The starting design is a 63-residue, three-helix minibinder against the uncharacterized protein MG353 homolog from Mycoplasma pneumoniae. As it stands, it cannot be placed on the target with any confidence.

Target sequence: MEKTTTSSKPLSRSEINKIIAVATGVKEAKIKEIFKYLNTLLLNELVSRSVCILPENLGKLRITIRNARIQKDMKTGEMKHIPPKPLVRYSPSKTIKETAAKVRWKYAD

Starting binder: HSISDLSPKNQKIVKETLAVAKEAKRKGESATYHAFYALLDIAKKVPDADMAMKVLIDEYKKL

Predicted complex (target, then binder):
């Protein structure tokens, strides 16, 4: 399935930094450093609260735990302990869901 | 580096930001985006922006 958009490639992080630098009058190197620090703040929030709110209307990241469990190996009959595993989940905002609904699909007809 | 090493203007920004963050933590709230906007404000201050941003982040992480 293919989108009907004309763009084949997303903007790179450096291209985004340059656009913001021009728009704000802040040097590109400073914009890159600001994003580095935003990344640090969001990761700190995720570690401390298991959820962080992404910028603007980009939704949330959450950490959840897949519980430990015991499973029988049907080949051997032995019981396996499956350890707990942290999982990362993305919760999209209403704005993101509405934006996704506007994407056109070339082969969906 | 410490807050006292910063220019007076950036000392004020960092202290105010940390005070807001400390109160937010007491209420069980997040100050993440308040700190981010303080970083943007610091980034426009010419003489010590790099040092001030690093000091803010390092002190924020201790809260």
């Amino acid at each position: 399935m293919e989108k009907t958009t004309t763009s084949s490639k997303p903007l790179s992080r450096s291209e985004i930094n340059k656009i913001i630098a021009v728009a704000t009058g802040v040097k590109e190197a400073k914009i890159k450093e600001i994003f580095k620090y935003l990344n640090t703040l969001l990761l700190n929030e995720l570690v401390s609260r298991s959820v962080c709110i992404l910028p603007e209307n980009l939704g949330k990241l959450r950490i959840t735990i897949r519980n430990a469990r015991i499973q029988k190996d049907m080949k051997t009959g032995e019981m396996k302990h499956i350890p707990p595993k942290p999982l990362v989940r993305y919760s999209p905002s209403k704005t993101i869901k509405e934006t996704a609904a506007k994407v056109r699909w070339k082969y969906a007809d | 580096h410490s807050i006292s090493d910063l220019s007076p203007k950036n000392q004020k920004i960092v202290k105010e930001t940390l005070a807001v963050a400390k109160e937010a933590k007491r209420k069980g709230e997040s100050a993440t985006y308040h700190a981010f906007y303080a970083l943007l404000d610091i980034a426009k201050k010419v003489p010590d922006a790099d040092m001030a941003m690093k000091v803010l982040i390092d002190e924020y992480k201790k809260l």

Nothing here rests on experimental measurement: the structures and the binding outcomes are all predictions. Each variant is built on the best design so far, called the baseline, and is compared with it.

### Variant 1: V20A

The V20A variant's predicted affinity for the target stays as poor as that of the start. The edit trims a branched hydrophobic side chain in the binder's first helix down to a methyl group. Neither version settles reliably on the target, so there are no contacts to compare, and V20 stays.

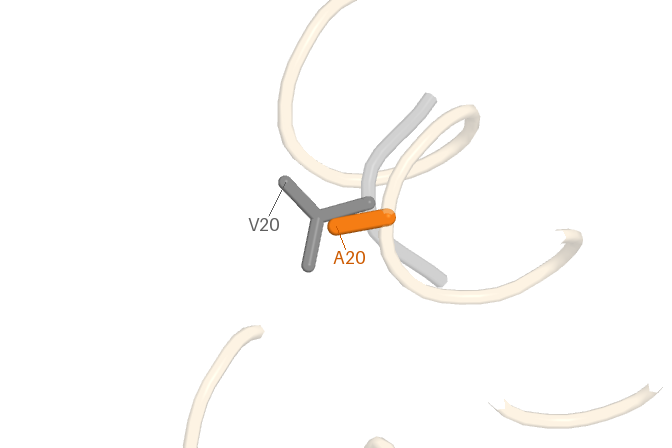
The binder's V20A edit has no target residue near enough to draw; in the close-ups, old side chains are gray, new ones orange and target residues blue. Each close-up shows one of several predicted models, with close polar atoms joined by dashes; the text counts only contacts that most of the models share.

### Variant 2: F36T and I57Y

Should F36T and I57Y be made, recognition of the target is expected to remain just as poor. The binder gives up an aromatic ring in helix 2 for a small polar group and gains a ring in helix 3. Its placement is uncertain before and after, and the two effects cannot be separated. Neither edit is kept.

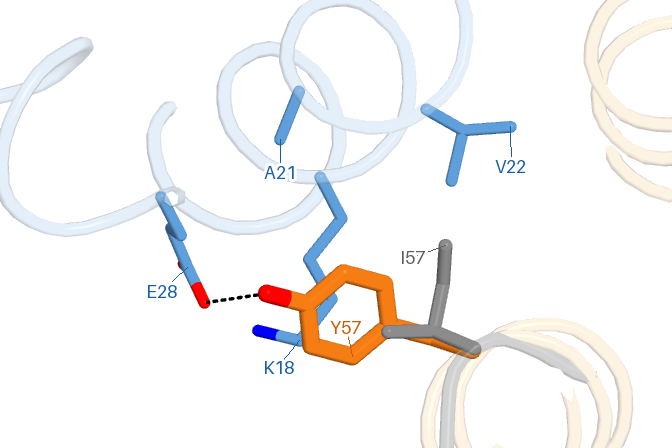
I57Y is shown with the old binder laid onto the new pose, alongside target residues K18, A21, V22 and E28.

### Variant 3: H1M

For predicted binding, H1M is inconsequential. Methionine replaces histidine in the loop at the binder's N-terminus, and the complex remains ill defined. The starting design is still the baseline.

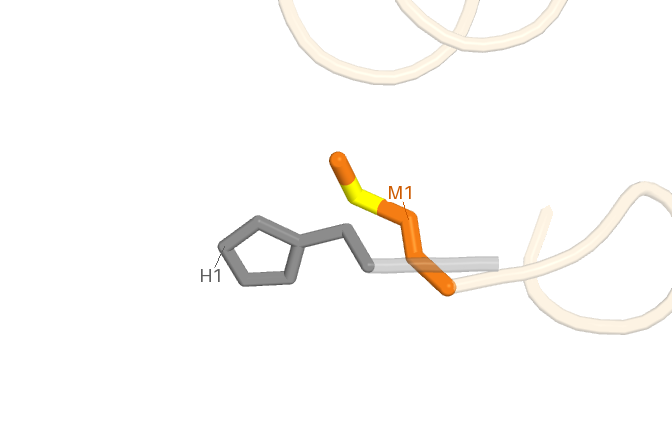
The binder's H1M edit is shown, with no target residue within drawing range.

### Variant 4: I57V

In the I57V variant, the modelled association with the target is slightly stronger than in the baseline. Valine keeps the branched, hydrophobic character of this helix 3 position with one carbon fewer. There is still no dependable binding mode, so contacts cannot explain the small gain. I57V is carried forward.

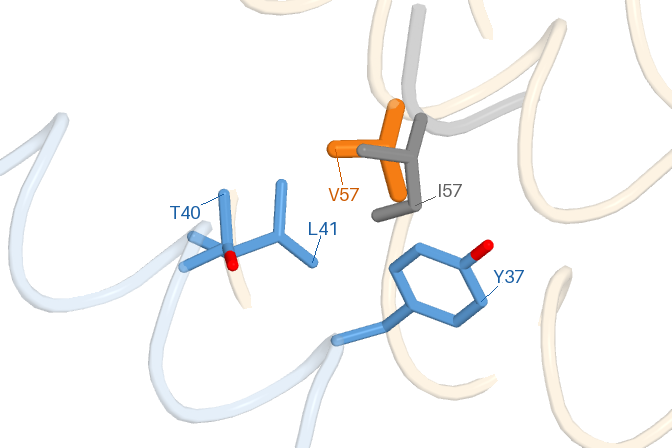
I57V is shown with target residues Y37, T40 and L41.

### Variant 5: A43D

Computed affinity after A43D stands below that of the baseline. Neither design docks convincingly, so any reason has to come from general chemistry. Aspartate suits the middle of a helix less well than alanine and is costly to bury, so it may unsettle the binder's helix 2. A43 stays.

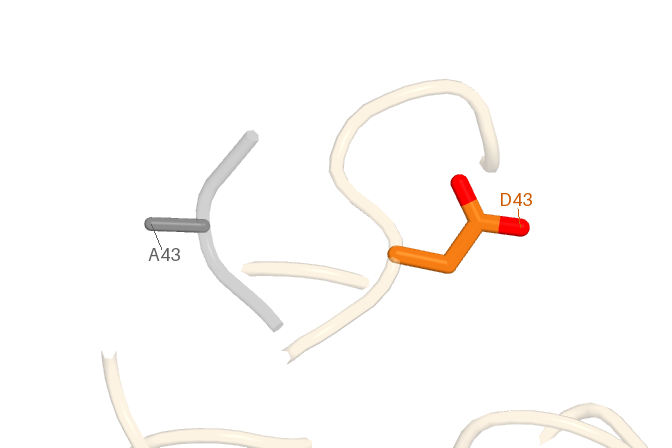
A43D is shown with the old binder laid onto the new pose and no target residue close enough to draw.

### Variant 6: L40F

Under L40F, predicted binding to the target is better. With leucine at this helix 2 position, the binder has no settled placement. With phenylalanine it has one, and the ring rests against the target's I31 and I34.

Those two isoleucines lie about a helical turn apart and form a hydrophobic patch. A reasonable inference is that the broad ring covers the patch better than leucine can and helps anchor the binder. L40F joins the baseline.

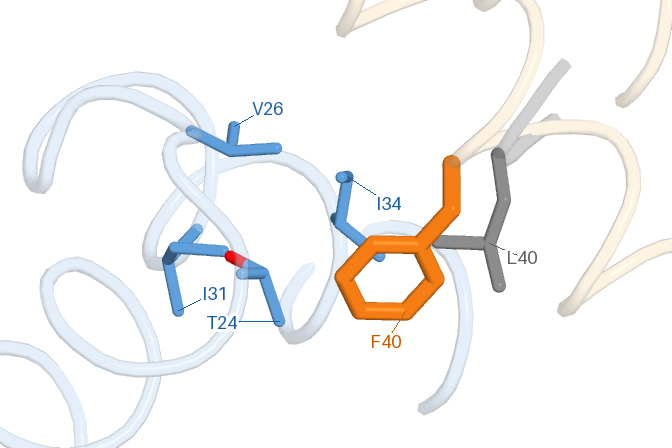
L40F is shown with target residues T24, V26, I31 and I34.

### Variant 7: T32V

The T32V variant's predicted affinity for the target increases. In the baseline, T32 on the binder's helix 2 touches the target's L41 and hydrogen-bonds to its E45. Valine has nearly the same shape, with a methyl in place of the hydroxyl, and it simply lies against E45.

Losing a hydrogen bond need not hurt, because both polar partners must shed water to form it. Valine may be cheaper to bury beside the target's leucines, and it can still contact the carbon stem of a glutamate. T32V is kept.

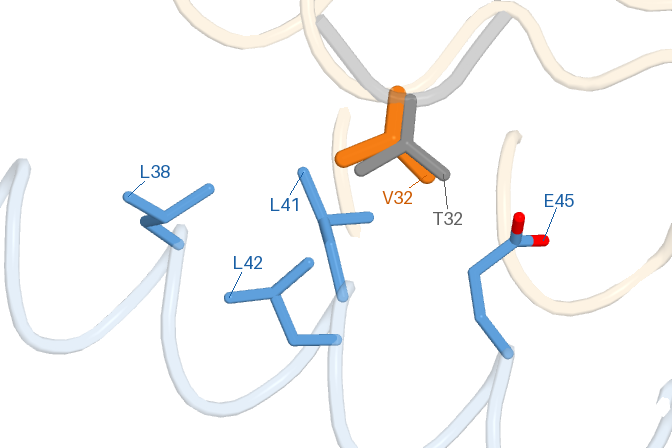
T32V is shown with target residues L38, L41, L42 and E45.

### Variant 8: A24M

Should A24M be made, recognition of the target is predicted to continue much as before. Neither side chain at this helix 1 position keeps up a contact with the target. Elsewhere, the binder's Y33 gains a hydrogen bond to the backbone of target L54, while its E29 loses a backbone hydrogen bond to target R49 and its K61 leaves target T40. These shifts bring no clear net change, and the edit is not adopted.

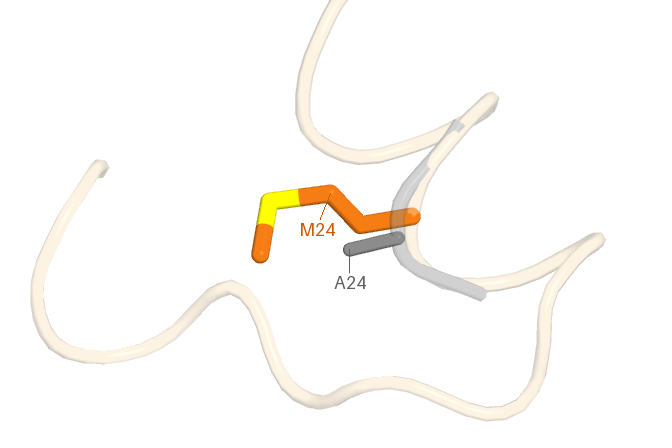
The binder's A24M edit is shown, with no target residue near enough to include.

### Variant 9: Y33W

For modelled binding, Y33W is probably harmful. The binder's Y33, in helix 2, sits against the target's L38, I53 and P55 and hydrogen-bonds to the I53 backbone. Tryptophan keeps all of this and also reaches target L54, while binder F40 picks up target V26.

However, binder F36 parts from target F35, binder L39 parts from target Y37, and the binder's own Y37 loses its hydrogen bond to target E56. The larger ring may fit locally at some cost to the seating of the rest of helix 2. Y33 stays.

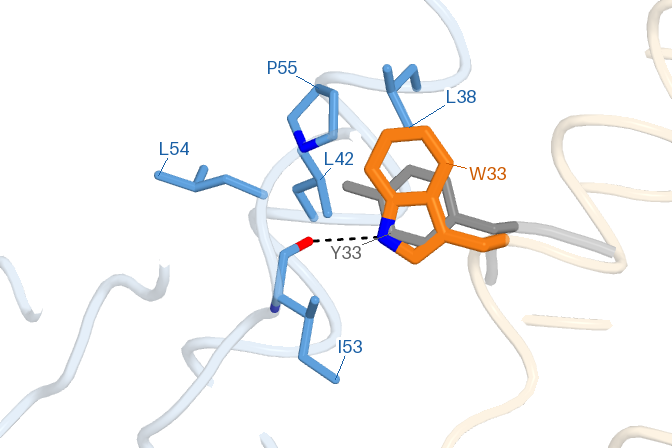
Y33W is shown with target residues L38, L42, I53, L54 and P55.

### Variant 10: V57F

In the V57F variant, the predicted interaction with the target is weaker than in the baseline. V57 on helix 3 touches only the target's Y37, whereas phenylalanine spreads across Y37, T40 and L41. Binder Y33 and F40 also gain contacts with target L42 and I20 respectively, while binder K61 loses target T40.

Touching more of the target does not guarantee a better fit. A rigid ring here may shift helix 3 unfavorably, though the contacts alone do not establish that. The edit is dropped.

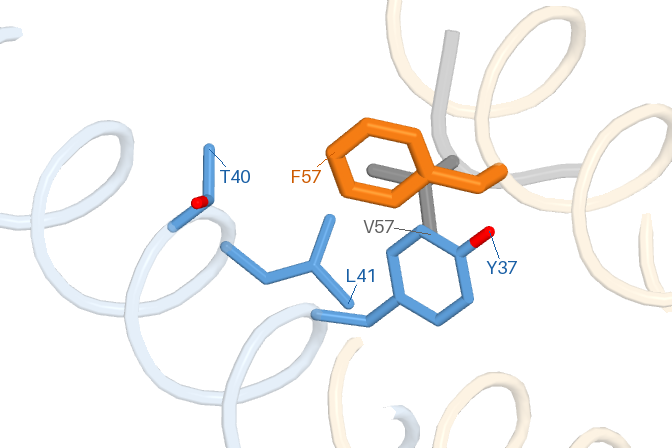
V57F is shown with target residues Y37, T40 and L41.

### Variant 11: M53K

Predicted affinity after M53K falls below that of the baseline. M53 on the binder's helix 3 leans on the target's Y37. Lysine keeps that contact and forms a salt bridge with target E33, but it also brings its positive charge close to target K30.

The effects spread. Binder S30 now touches target R49, and binder V32 and Y33 reach target L42. Meanwhile Y33 loses target L38, binder F36 loses target F35, and binder Y37 no longer hydrogen-bonds to target E56. Repulsion and the cost of partly burying a charge plausibly outweigh the salt bridge. M53 stays.

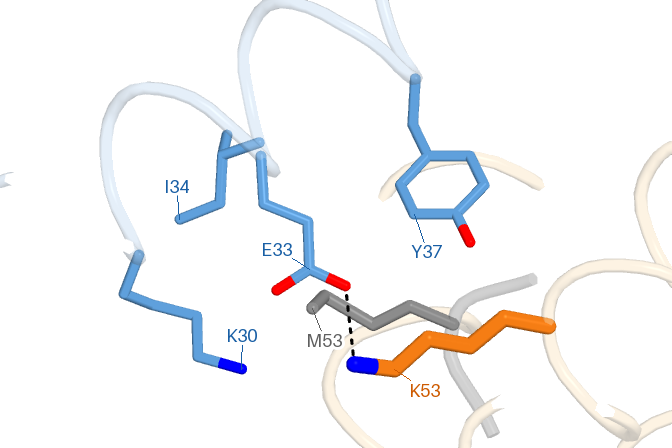
M53K is shown with target residues K30, E33, I34 and Y37.

### Variant 12: V57M

Under V57M, computed binding is essentially unaffected. Methionine retains valine's contact with target Y37 and extends to L41, while the binder loses the E29 backbone bond to target R49 and the K61 contact with target T40. A flexible chain seems easier to accommodate here than phenylalanine, but it offers no advantage, so V57 remains.

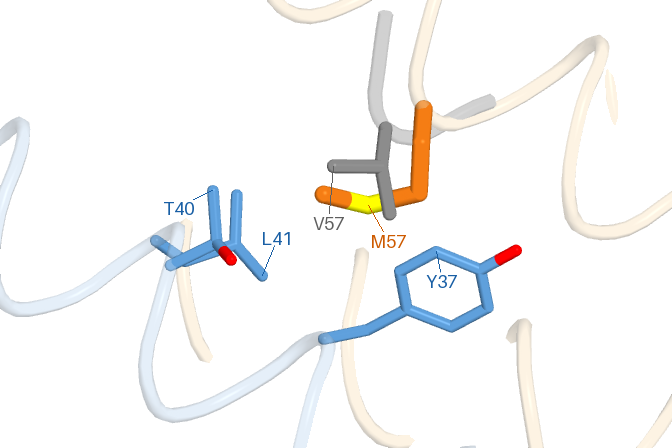
V57M is shown with target residues Y37, T40 and L41.

### Variant 13: A24M, E29Y and K61L

With A24M, E29Y and K61L together, predicted affinity for the target increases. Binder position 24 still makes no lasting target contact. Position 29, in the loop before helix 2, hydrogen-bonds to target R49 through its backbone with either side chain. On helix 3, K61 touches target T40 and N44, whereas L61 touches only N44.

Leucine may suit this edge of the interface because it is uncharged and favors helices. A24M alone was neutral on the same baseline, but nothing separates the other two edits or rules out a joint effect. All three are carried forward.

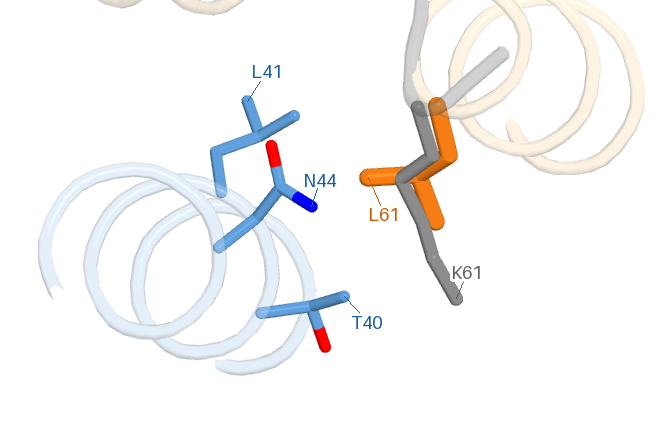
K61L is shown with target residues T40, L41 and N44.

### Variant 14: N10A and Y29E

Should N10A and Y29E be made, recognition of the target is expected to improve. Y29E restores the binder's original glutamate, and the backbone hydrogen bond to target R49 persists. Position 10, in helix 1, has no stable target contact as either asparagine or alanine.

The contacts therefore do not explain the gain. Alanine may stabilize helix 1, and glutamate may benefit from the nearby positive charge of target R49, but neither idea is tested alone. Both edits enter the baseline.

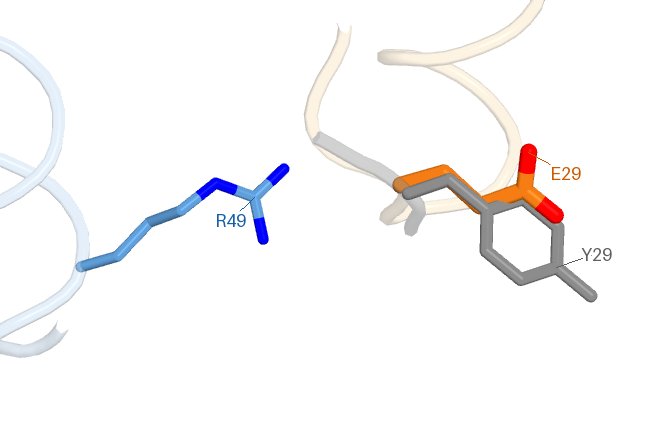
Y29E is shown with target residue R49.

### Variant 15: V46N and V57I

For predicted binding, the pairing of V46N and V57I makes little difference. Binder position 46 lies in a loop and does not engage the target consistently in either form. Isoleucine at 57 adds target L41 to the existing Y37 contact, while binder Y33 gains target L38 and binder V32 loses target L42.

The slight early advantage of valine over isoleucine is not apparent here, although the background has changed and V46N could mask it. Neither edit is kept.

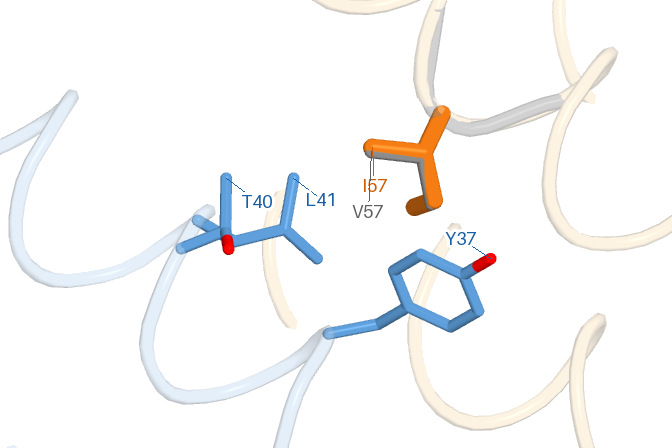
V57I is shown with target residues Y37, T40 and L41.

### Variant 16: D58E

In the D58E variant, the modelled association is about as strong as in the baseline. The edit lengthens an acidic side chain on helix 3, and neither form holds a contact with the target. Binder F40 gains target T24 and V26, while the backbone bond from binder E29 to target R49 disappears. D58 stays.

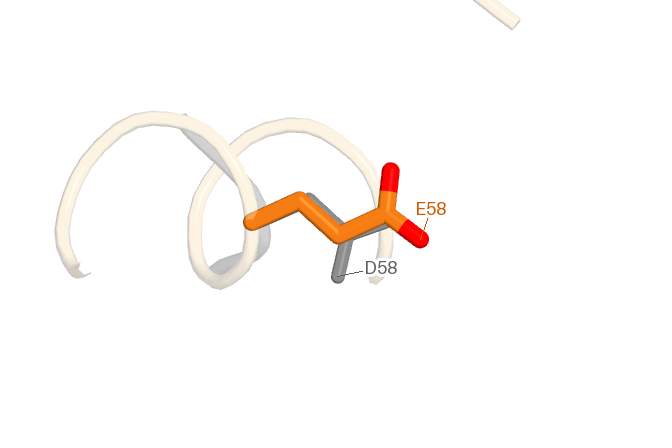
The binder's D58E edit is shown, with no target residue close enough to appear.

### Variant 17: Y33W

On the current baseline, computed affinity after Y33W stands roughly level. Here the binder's tyrosine contacts target I53 and P55, whereas tryptophan contacts L38, L54 and P55. Both hydrogen-bond to the I53 backbone.

Elsewhere, binder Y37 gains a hydrogen bond to target E56, binder A49 meets target K30, and binder D50 no longer sits near the like charge of target E33. Against that, binder V32 loses target L42 and binder M53 loses target E33. The same edit looked probably harmful earlier, so its effect seems to depend on the surrounding sequence. Y33 is retained.

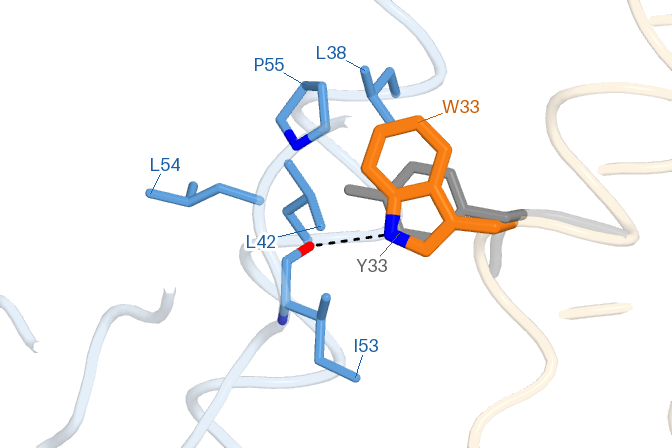
Y33W is shown among target residues L38, L42, I53, L54 and P55.

### Variant 18: V57M

Under V57M, predicted binding is again about unchanged. Methionine reaches target T40 and L41 as well as the Y37 that valine touches. Binder F40 gains target T24 and V26, and binder V32 loses target L42.

Methionine now touches the same target residues that phenylalanine did, without the penalty. That suggests the ring's bulk or rigidity was the problem, though the baselines differ. V57 stays.

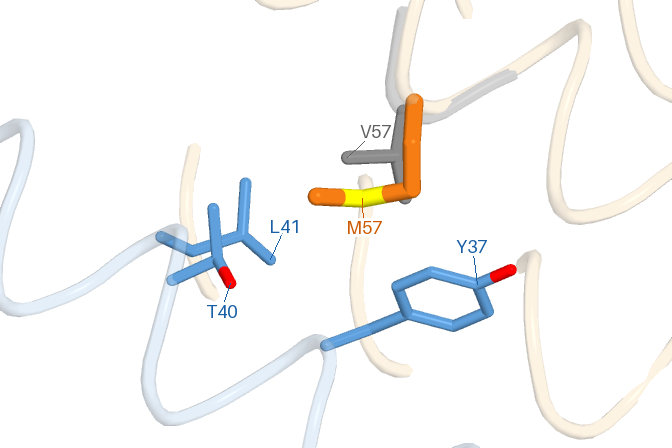
V57M is shown beside target residues Y37, T40 and L41.

### The best design and what the target favors

The best design overall is variant 14, which differs from the start by N10A, A24M, T32V, L40F, I57V and K61L. Its predicted binding is far better than that of the start, and its interface is modelled with confidence.

Final binder: HSISDLSPKAQKIVKETLAVAKEMKRKGESAVYHAFYALFDIAKKVPDADMAMKVLVDEYLKL

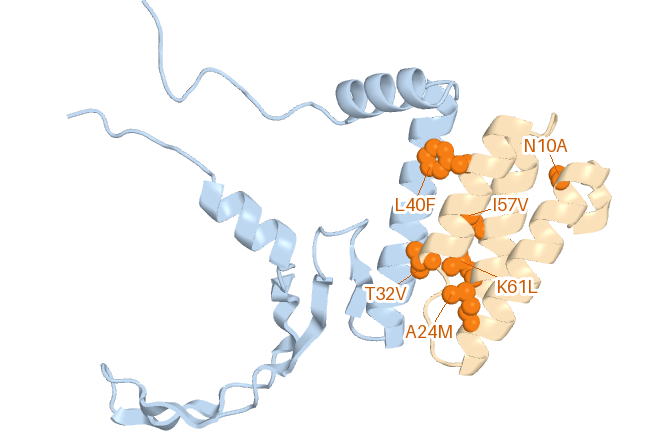
The whole final complex is shown with the target in pale blue, the binder in pale orange and the side chains that differ from the start as orange spheres.

The predictions favor a largely hydrophobic face, formed by binder helices 2 and 3, laid along the target's helical stretch from I31 to E45. The best-supported choices are phenylalanine at binder position 40, against target I31 and I34, and valine at 32, against target L41, L42 and E45. Between them, binder F36 covers target I34, F35 and L38, and binder L39 meets target I34 and Y37, though neither is tested alone. At 33, tyrosine provides both a ring and a hydrogen bond to the target's I53 backbone, and tryptophan does no better.

On helix 3, the predictions favor methionine over lysine at 53 and a nonaromatic hydrophobic residue at 57, both against target Y37. Valine is enough at 57. Binder Y60 and L61 extend this face to target L41 and N44.

Polar contacts line the rim. The backbones of binder G28 and E29 hydrogen-bond to target R49, binder S30 hydrogen-bonds to target E45, and binder D50 pairs with target K30 despite lying near target E33.

The predictions argue against lysine at 53, phenylalanine at 57 and, on evidence from before the binder had a defined placement, aspartate at 43. They reward added bulk at position 40, but give no reason to enlarge 33 or 57 just to touch more of the target.